How do you hold on to a protein surface that is largely greasy, yet edged with charges and backbone groups that need polar partners? That is the problem posed by this site on a GGDEF domain-containing protein from Gammaproteobacteria, and an 82-residue minibinder takes it on. Every structure and verdict here comes from computation, with no affinity ever measured.

Target: MLSTVIVLFCRRLTESEAKALELAYQDPLTGLSNKRYVDVLFGQALQLANRPHQALAVFYIDLDNFKPINDSAGHKTGDAVLQEVARRLKASLRSTDICARIGGDEFVVIATQIEQEEYVQEIAAKLLKQMQQPVVIDGHSYELGASIGVSLHPRHGQELAKQFALPKAG

Starting binder: MSRRQERVLREILARIYRQLRRRGFSEEEARRLVRKYEKILRFFFGLPPGFVPEFDVDLADFLVENYPDPDVIKVVVIVRSV

Here is the predicted structure of the unmutated complex.
């Protein structure tokens, strides 16, 4: 099914067809994929992960202090923060990795075609570091932070969790 | 999520809370951390079959043992049994 979606985007589309696909599968604020697209990808990613060298990692990212920013500085500032977060997430990933916004301040990253777990560790460290950097909007600095969950498929047991828990956060 | 998964999740979160309190976190700090764990765990328990972690109440002890400080816990690794 993912191949079918890719083939549809490889055809030359009219403006109406391109707009309909954007509305169906993209978050209009950030340009990231939306929840519907992520659900489609999960169905296909399971089949791919059962093949050699096709492991994947799922990252769930929840912004720590987004609601207070939105409440105190207004929706326009909140939207700009989300757009900057989306930019940082995309900049941290390969083009083949999937980045989505699935809720107000919730994001998902699906890293596919993982041959070495070191790449997952690199992504996690980079995402954490990026989300700890203040967001500057119109000269005002906002501290944000994020809580990140990671799962691997197939997994290597609790030994990987201990690797992430040690000082790689610094 | 199924009713069984919801019951497991609540048991895991209650155990996380108790472990945090035993480690000296205040009620407020422990509740704040439990809410962070809950959001993350609900996401992973709500994934399609094949991505959902196996039911394991020991997950609570594992998470608290490996992520004991609420101010430095920014990444939670959720593992599945094979």
């Amino acid at each position: 099914m993912l191949s079918t979606v890719i083939v549809l985007f490889c055809r030359r589309l009219t403006e109406s067809e391109a707009k309909a696909l954007e509305l169906a599968y993209q978050d209009p604020l950030t340009g990231l994929s939306n929840k519907r697209y992520v659900d489609v990808l999960f169905g296909q990613a399971l089949q791919l992960a059962n093949r050699p060298h096709q492991a994947l990692a799922v990252f769930y990212i929840d912004l720590d202090n987004f609601k207070p920013i939105n409440d105190s500085a207004g929706h326009k500032t909140g939207d700009a923060v989300l757009q900057e977060v989306a930019r940082r997430l995309k900049a941290s990933l390969r083009s083949t990795d999937i980045c989505a916004r699935i809720g107000g301040d919730e994001f998902v990253v699906i890293a596919t075609q993982i041959e070495q777990e070191e790449y997952v560790q690199e992504i996690a460290a980079k995402l954490l570091k990026q989300m700890q950097q203040p967001v500057v909007i119109d000269g005002h600095s906002y501290e944000l932070g994020a809580s990140i969950g990671v799962s691997l498929h197939p997994r290597h047991g609790q030994e990987l969790a201990k690797q992430f828990a040690l000082p790689k956060a610094g | 999520m199924s009713r069984r998964q919801e019951r497991v999740l609540r048991e895991i979160l209650a155990r996380i809370y108790r472990q945090l309190r035993r480690r000296g976190f205040s009620e407020e700090e422990a509740r704040r951390l439990v809410r962070k764990y809950e959001k993350i765990l609900r996401f992973f328990f709500g994934l399609p079959p094949g991505f959902v972690p196996e039911f394991d109440v020991d997950l609570a002890d594992f998470l608290v043992e490996n992520y004991p400080d609420p101010d430095v816990i920014k990444v939670v690794v959720i593992v599945r049994s094979v």

The binder lays its second helix across the target's sheet and pairs a strand with the target's Ile148 and Val150. Each variant makes one swap in the reference, the best design so far.

## Variant 1: S81Q

The binder's Ser81, in the tail, has no lasting contact with the target. How does S81Q affect binding?

Prediction: Hardly at all.

The binder shifts, but glutamine finds no regular partner either, which probably explains the tie. The starting design remains the reference.

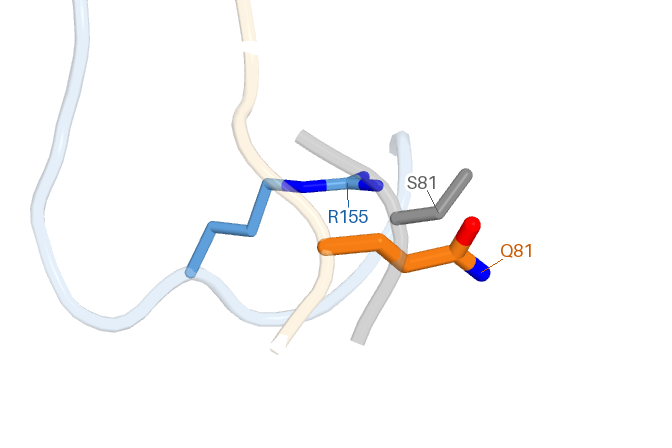
S81Q near the target's Arg155, with the old side chain gray, the new one orange and target residues blue. Each close-up shows one of several predicted models, with close polar atoms joined by dashes; the description keeps to bonds found in a majority of the models.

## Variant 2: I73Q

Ile73, in the loop before the binder's strand, has no consistent target partner. Should we worry about I73Q?

Prediction: No, it should enhance binding.

Gln73 rests against the target's Leu166, and the binder repositions. Glutamine may suit this margin because it can touch a nonpolar neighbor while keeping its amide in water. This variant becomes the reference.

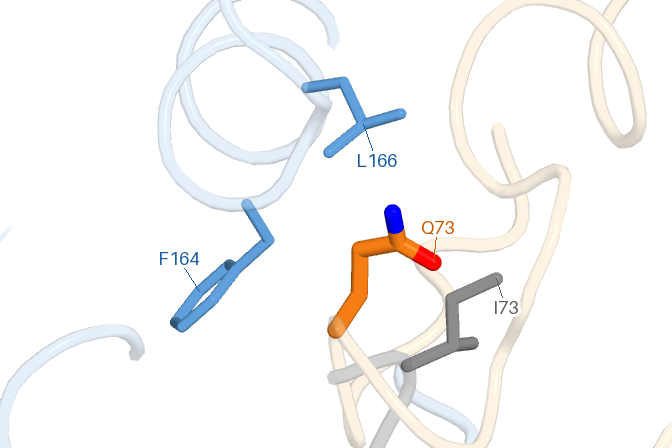
I73Q with the target's Phe164 and Leu166.

## Variant 3: L59D

Leu59, in the binder's third helix, makes no stable target contact. What is the expected effect of L59D?

Prediction: Diminished binding.

Aspartate makes none either, and the binder's Lys39 even gains packing against the target's Asp62, so the contacts don't explain the loss. Aspartate is a poor helix former and may unsettle the binder itself.

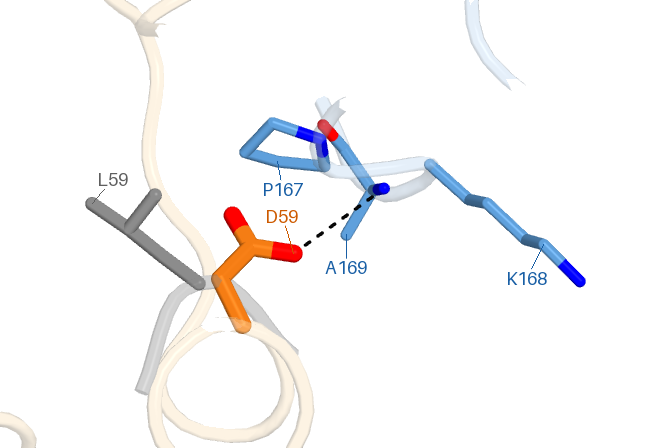
L59D near the target's Pro167, Lys168 and Ala169, with the old binder overlaid on the new pose.

## Variant 4: F44H

Phe44, in the binder's second helix, covers the target's Val58, Tyr60, Gly149, Val150 and Ser151. Does F44H make a weaker binder?

Prediction: Yes, a much weaker one.

His44 hydrogen-bonds to the target's Ser151 and Gly149 backbone but lets go of Val58. The binder moves, gaining some contacts while losing others with the target's Leu128, Ala161 and Phe164. The new hydrogen bonds probably cannot repay the cost of burying a polar ring.

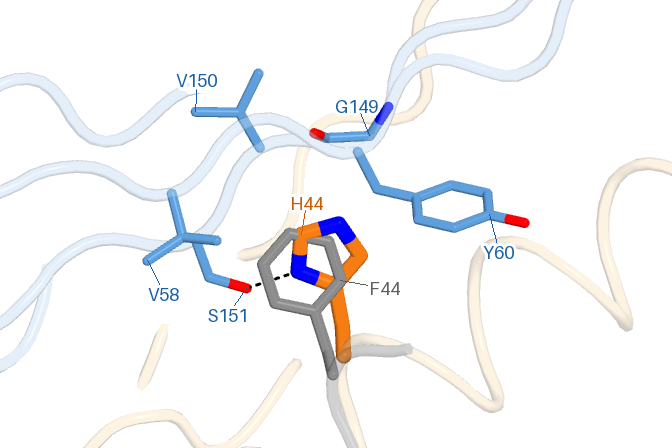
F44H with the target's Val58, Tyr60, Gly149, Val150 and Ser151.

## Variant 5: V77M

Val77, on the binder's strand, nestles against the target's Leu160, Ala161 and Phe164. Would V77M strengthen binding?

Prediction: No, it would weaken it.

In a shifted pose, Met77 only grazes the target's Ile148 and Val150, and the binder's Tyr67 leaves the target's Phe164. Short, branched valine favors strands and seems to fit where a long, flexible chain does not.

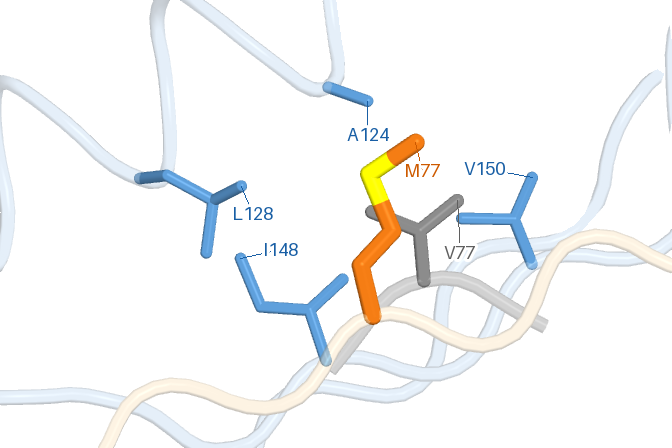
V77M with the target's Ala124, Leu128, Ile148 and Val150, the old binder overlaid on the new pose.

## Variant 6: F62R

Phe62, in the binder's third helix, leans on the target's Ala161. How does F62R affect binding?

Prediction: Negatively.

Arginine finds no lasting partner, and packing against the target's Phe164 and Leu128 disappears too. Alanine's methyl group offers a charge nothing, so a nonpolar ring is likely the better neighbor.

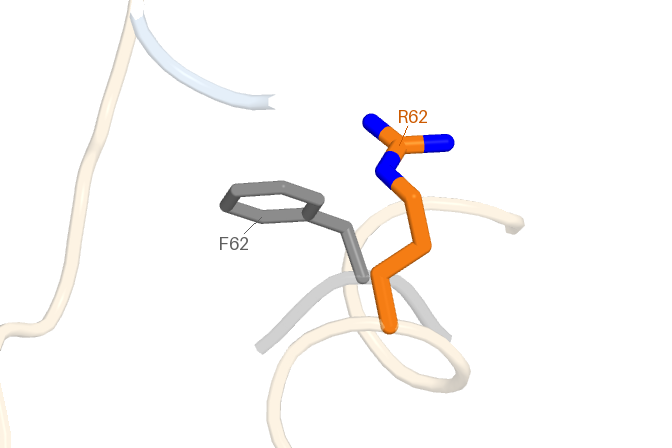
F62R, with the old binder overlaid on the new pose and no target residue near enough to draw.

## Variant 7: P48G

Pro48, in the loop after the binder's second helix, sits against the target's Phe42 and Leu46. Is P48G cause for concern?

Prediction: Yes, binding should worsen sharply.

Glycine holds neither residue, and the binder shifts. The swap removes both a nonpolar surface and a backbone restraint, and either could matter.

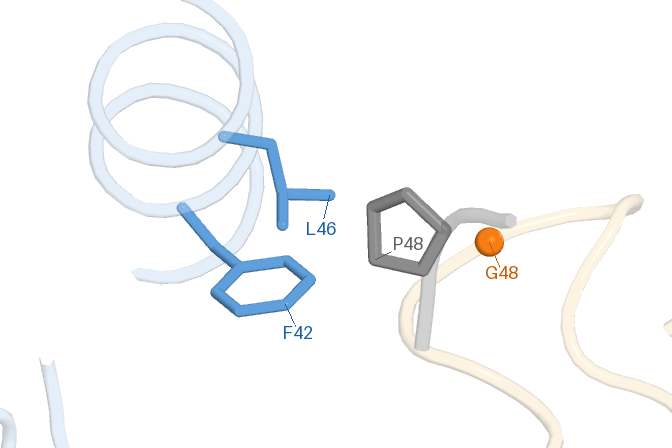
P48G with the target's Phe42 and Leu46.

## Variant 8: L47F

Leu47, in the same binder loop, touches the target's Phe42. What should we expect from L47F?

Prediction: Greatly diminished binding.

Phe47 keeps that contact and also reaches the target's Val38 and Val58, while the binder's Tyr67 loses the target's Phe164. Perhaps the bulkier ring disturbs the wider fit, though the contacts hardly account for so large a drop.

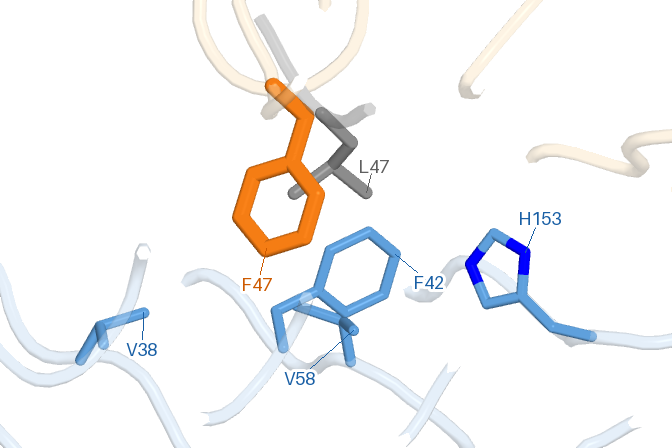
L47F with the target's Val38, Phe42, Val58 and His153.

## Variant 9: E65V

Glu65, in the binder's third helix, forms a salt bridge with the target's Lys168. Does E65V weaken the binder's hold?

Prediction: Yes, the hold is weaker.

Valine makes no regular contact, and the binder moves. Its Lys39 gains a salt bridge with the target's Glu106, but its Lys74 comes off the target's Leu128. Losing the original charge pair is a plausible cause, as is valine's poor fit in helices.

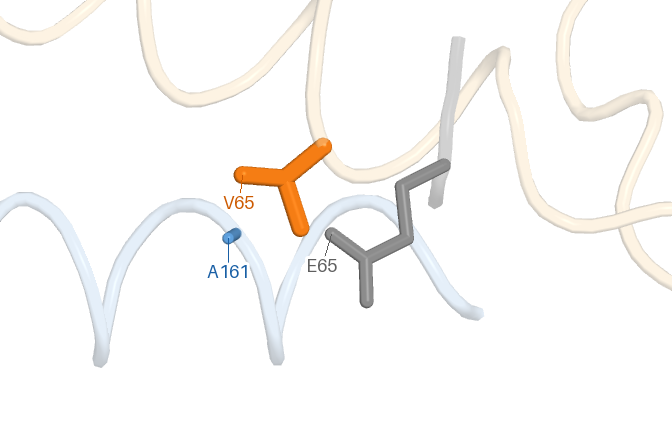
E65V near the target's Ala161, with the old binder overlaid on the new pose.

## Variant 10: P48K

Back to the binder's Pro48, which lies on the target's Phe42 and Leu46. Would P48K make binding stronger?

Prediction: No, it would be weaker.

Lys48 keeps only Leu46, and the pose changes. Its hydrocarbon stem may replace part of proline's surface, which would explain why it fares less badly than glycine. Neither has proline's rigidity.

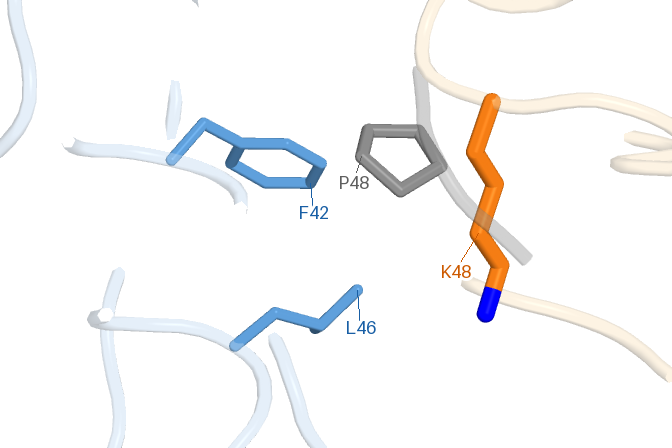
P48K with the target's Phe42 and Leu46.

## Variant 11: F51N

Phe51, further along that binder loop, meets the target's Leu46, Leu56 and His153. What does F51N do to binding?

Prediction: It weakens it.

Asn51 gives up those partners and touches the target's Phe42 instead. A small polar amide is probably poor cover for this leucine-lined patch.

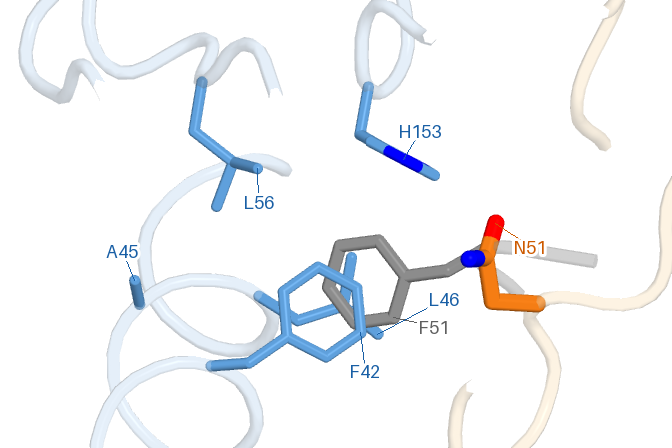
F51N with the target's Phe42, Ala45, Leu46, Leu56 and His153.

## Variant 12: P49V

The binder's Pro49, also in this loop, has no persistent target contact. Should P49V worry us?

Prediction: Yes, binding should suffer badly.

Val49 reaches the target's Leu46, but the binder shifts, and its Phe62 and Tyr67 lose their packing on the target's Ala161 and Phe164. Proline may matter here by shaping the loop that positions its neighbors.

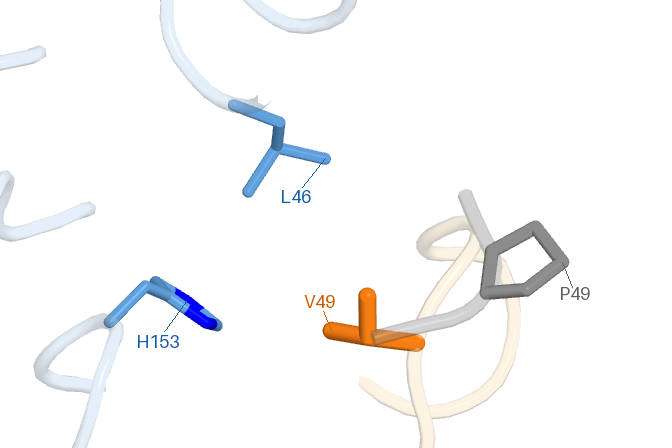
P49V with the target's Leu46 and His153.

## Variant 13: F43N

Phe43, in the binder's second helix, sits among the target's Val58, Tyr60, Ile102 and Val108. What effect is expected of F43N?

Prediction: Far weaker binding.

No reliable pose emerges, so there are no new contacts to read. Asparagine is presumably too small and polar for this hydrophobic cluster.

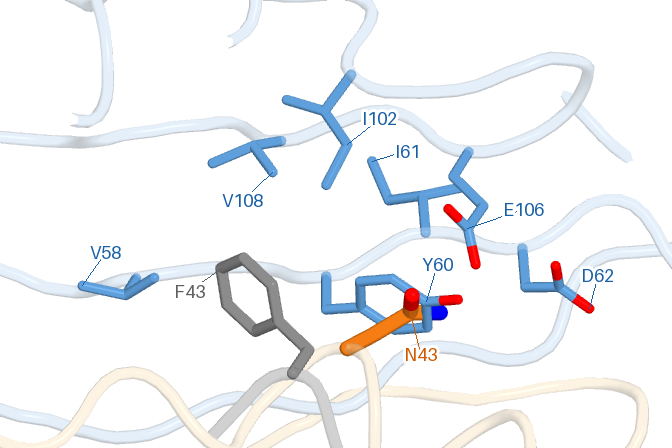
F43N overlaid on the earlier design's pose, with target residues including Val58, Tyr60, Ile102 and Val108.

## Variant 14: F51E

We return to the binder's Phe51 and its target partners Leu46, Leu56 and His153. Is the F51E variant a weaker binder?

Prediction: Yes, it is weaker.

Glutamate settles against nothing on the target. With both a neutral amide and an acid falling short, the shared cause is likely the missing nonpolar ring.

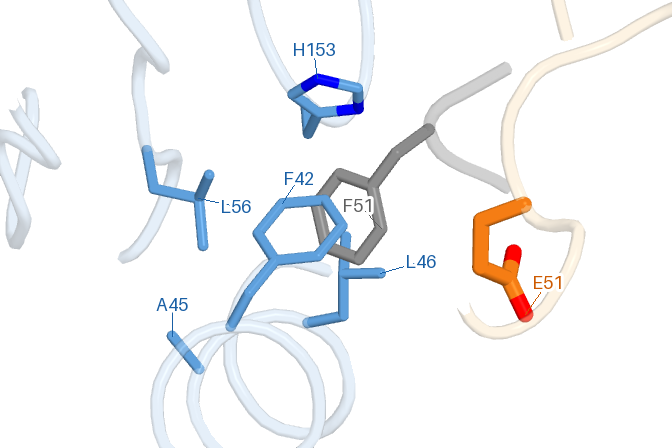
F51E with the target's Phe42, Ala45, Leu46, Leu56 and His153.

## Variant 15: V79P

Val79, just past the binder's strand, has no dependable target contact in the reference. Would V79P strengthen binding?

Prediction: Yes, it would get stronger.

Pro79 packs against the target's Gln158, as does the binder's Phe62. The binder's Val75 now meets the target's Ile148, and the backbone of its Ile78 hydrogen-bonds to the target's Ser151. Proline may fix the strand's exit in a useful shape. The swap is kept.

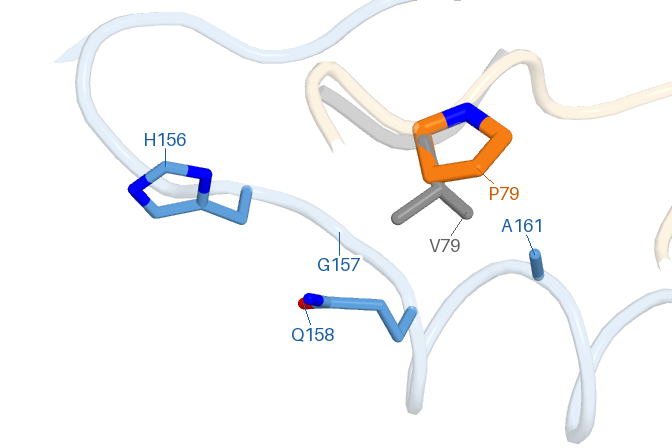
V79P with the target's His156, Gly157, Gln158 and Ala161.

## What this target wants

The best design carries I73Q and V79P. It is predicted to bind far better than the start, with a confidently modelled interface, although Gln73 no longer shows a regular target contact.

Final binder: MSRRQERVLREILARIYRQLRRRGFSEEEARRLVRKYEKILRFFFGLPPGFVPEFDVDLADFLVENYPDPDVQKVVVIPRSV

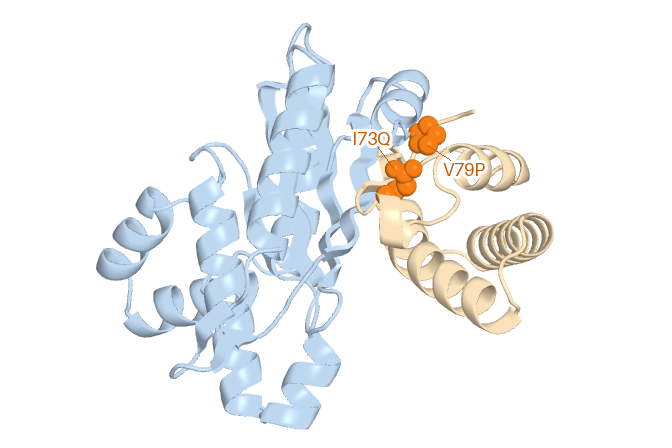
The final complex, with the target pale blue, the binder pale orange and the changed side chains as orange spheres.

The predictions favor a nonpolar core, with the binder's Phe43 and Phe44 over the target's Val58 and Tyr60. Beside it, they favor leucine at binder position 47, prolines at 48 and 49, and phenylalanine at 51, in the loop facing the target's Phe42 and Leu46.

Along the strand, the models retain backbone pairing with the target's Ile148 and Val150, and prefer compact valine at binder position 77 and proline at 79. Nearby, they favor the binder's Phe62 against the target's Ala161, along with Leu59, Glu65 and Gln73 in the binder. The binder's Tyr67 loses the target's Phe164 in many poorer variants, so that contact is worth watching. The binder's Lys36, Lys39 and Lys74 pair with the target's Asp62 and Asp64, though no swap tests them.

The predictions argue against polar replacements for these phenylalanines, larger side chains at binder positions 47 and 77, and removing the loop prolines. A new contact alone is no guarantee of a better predicted fit.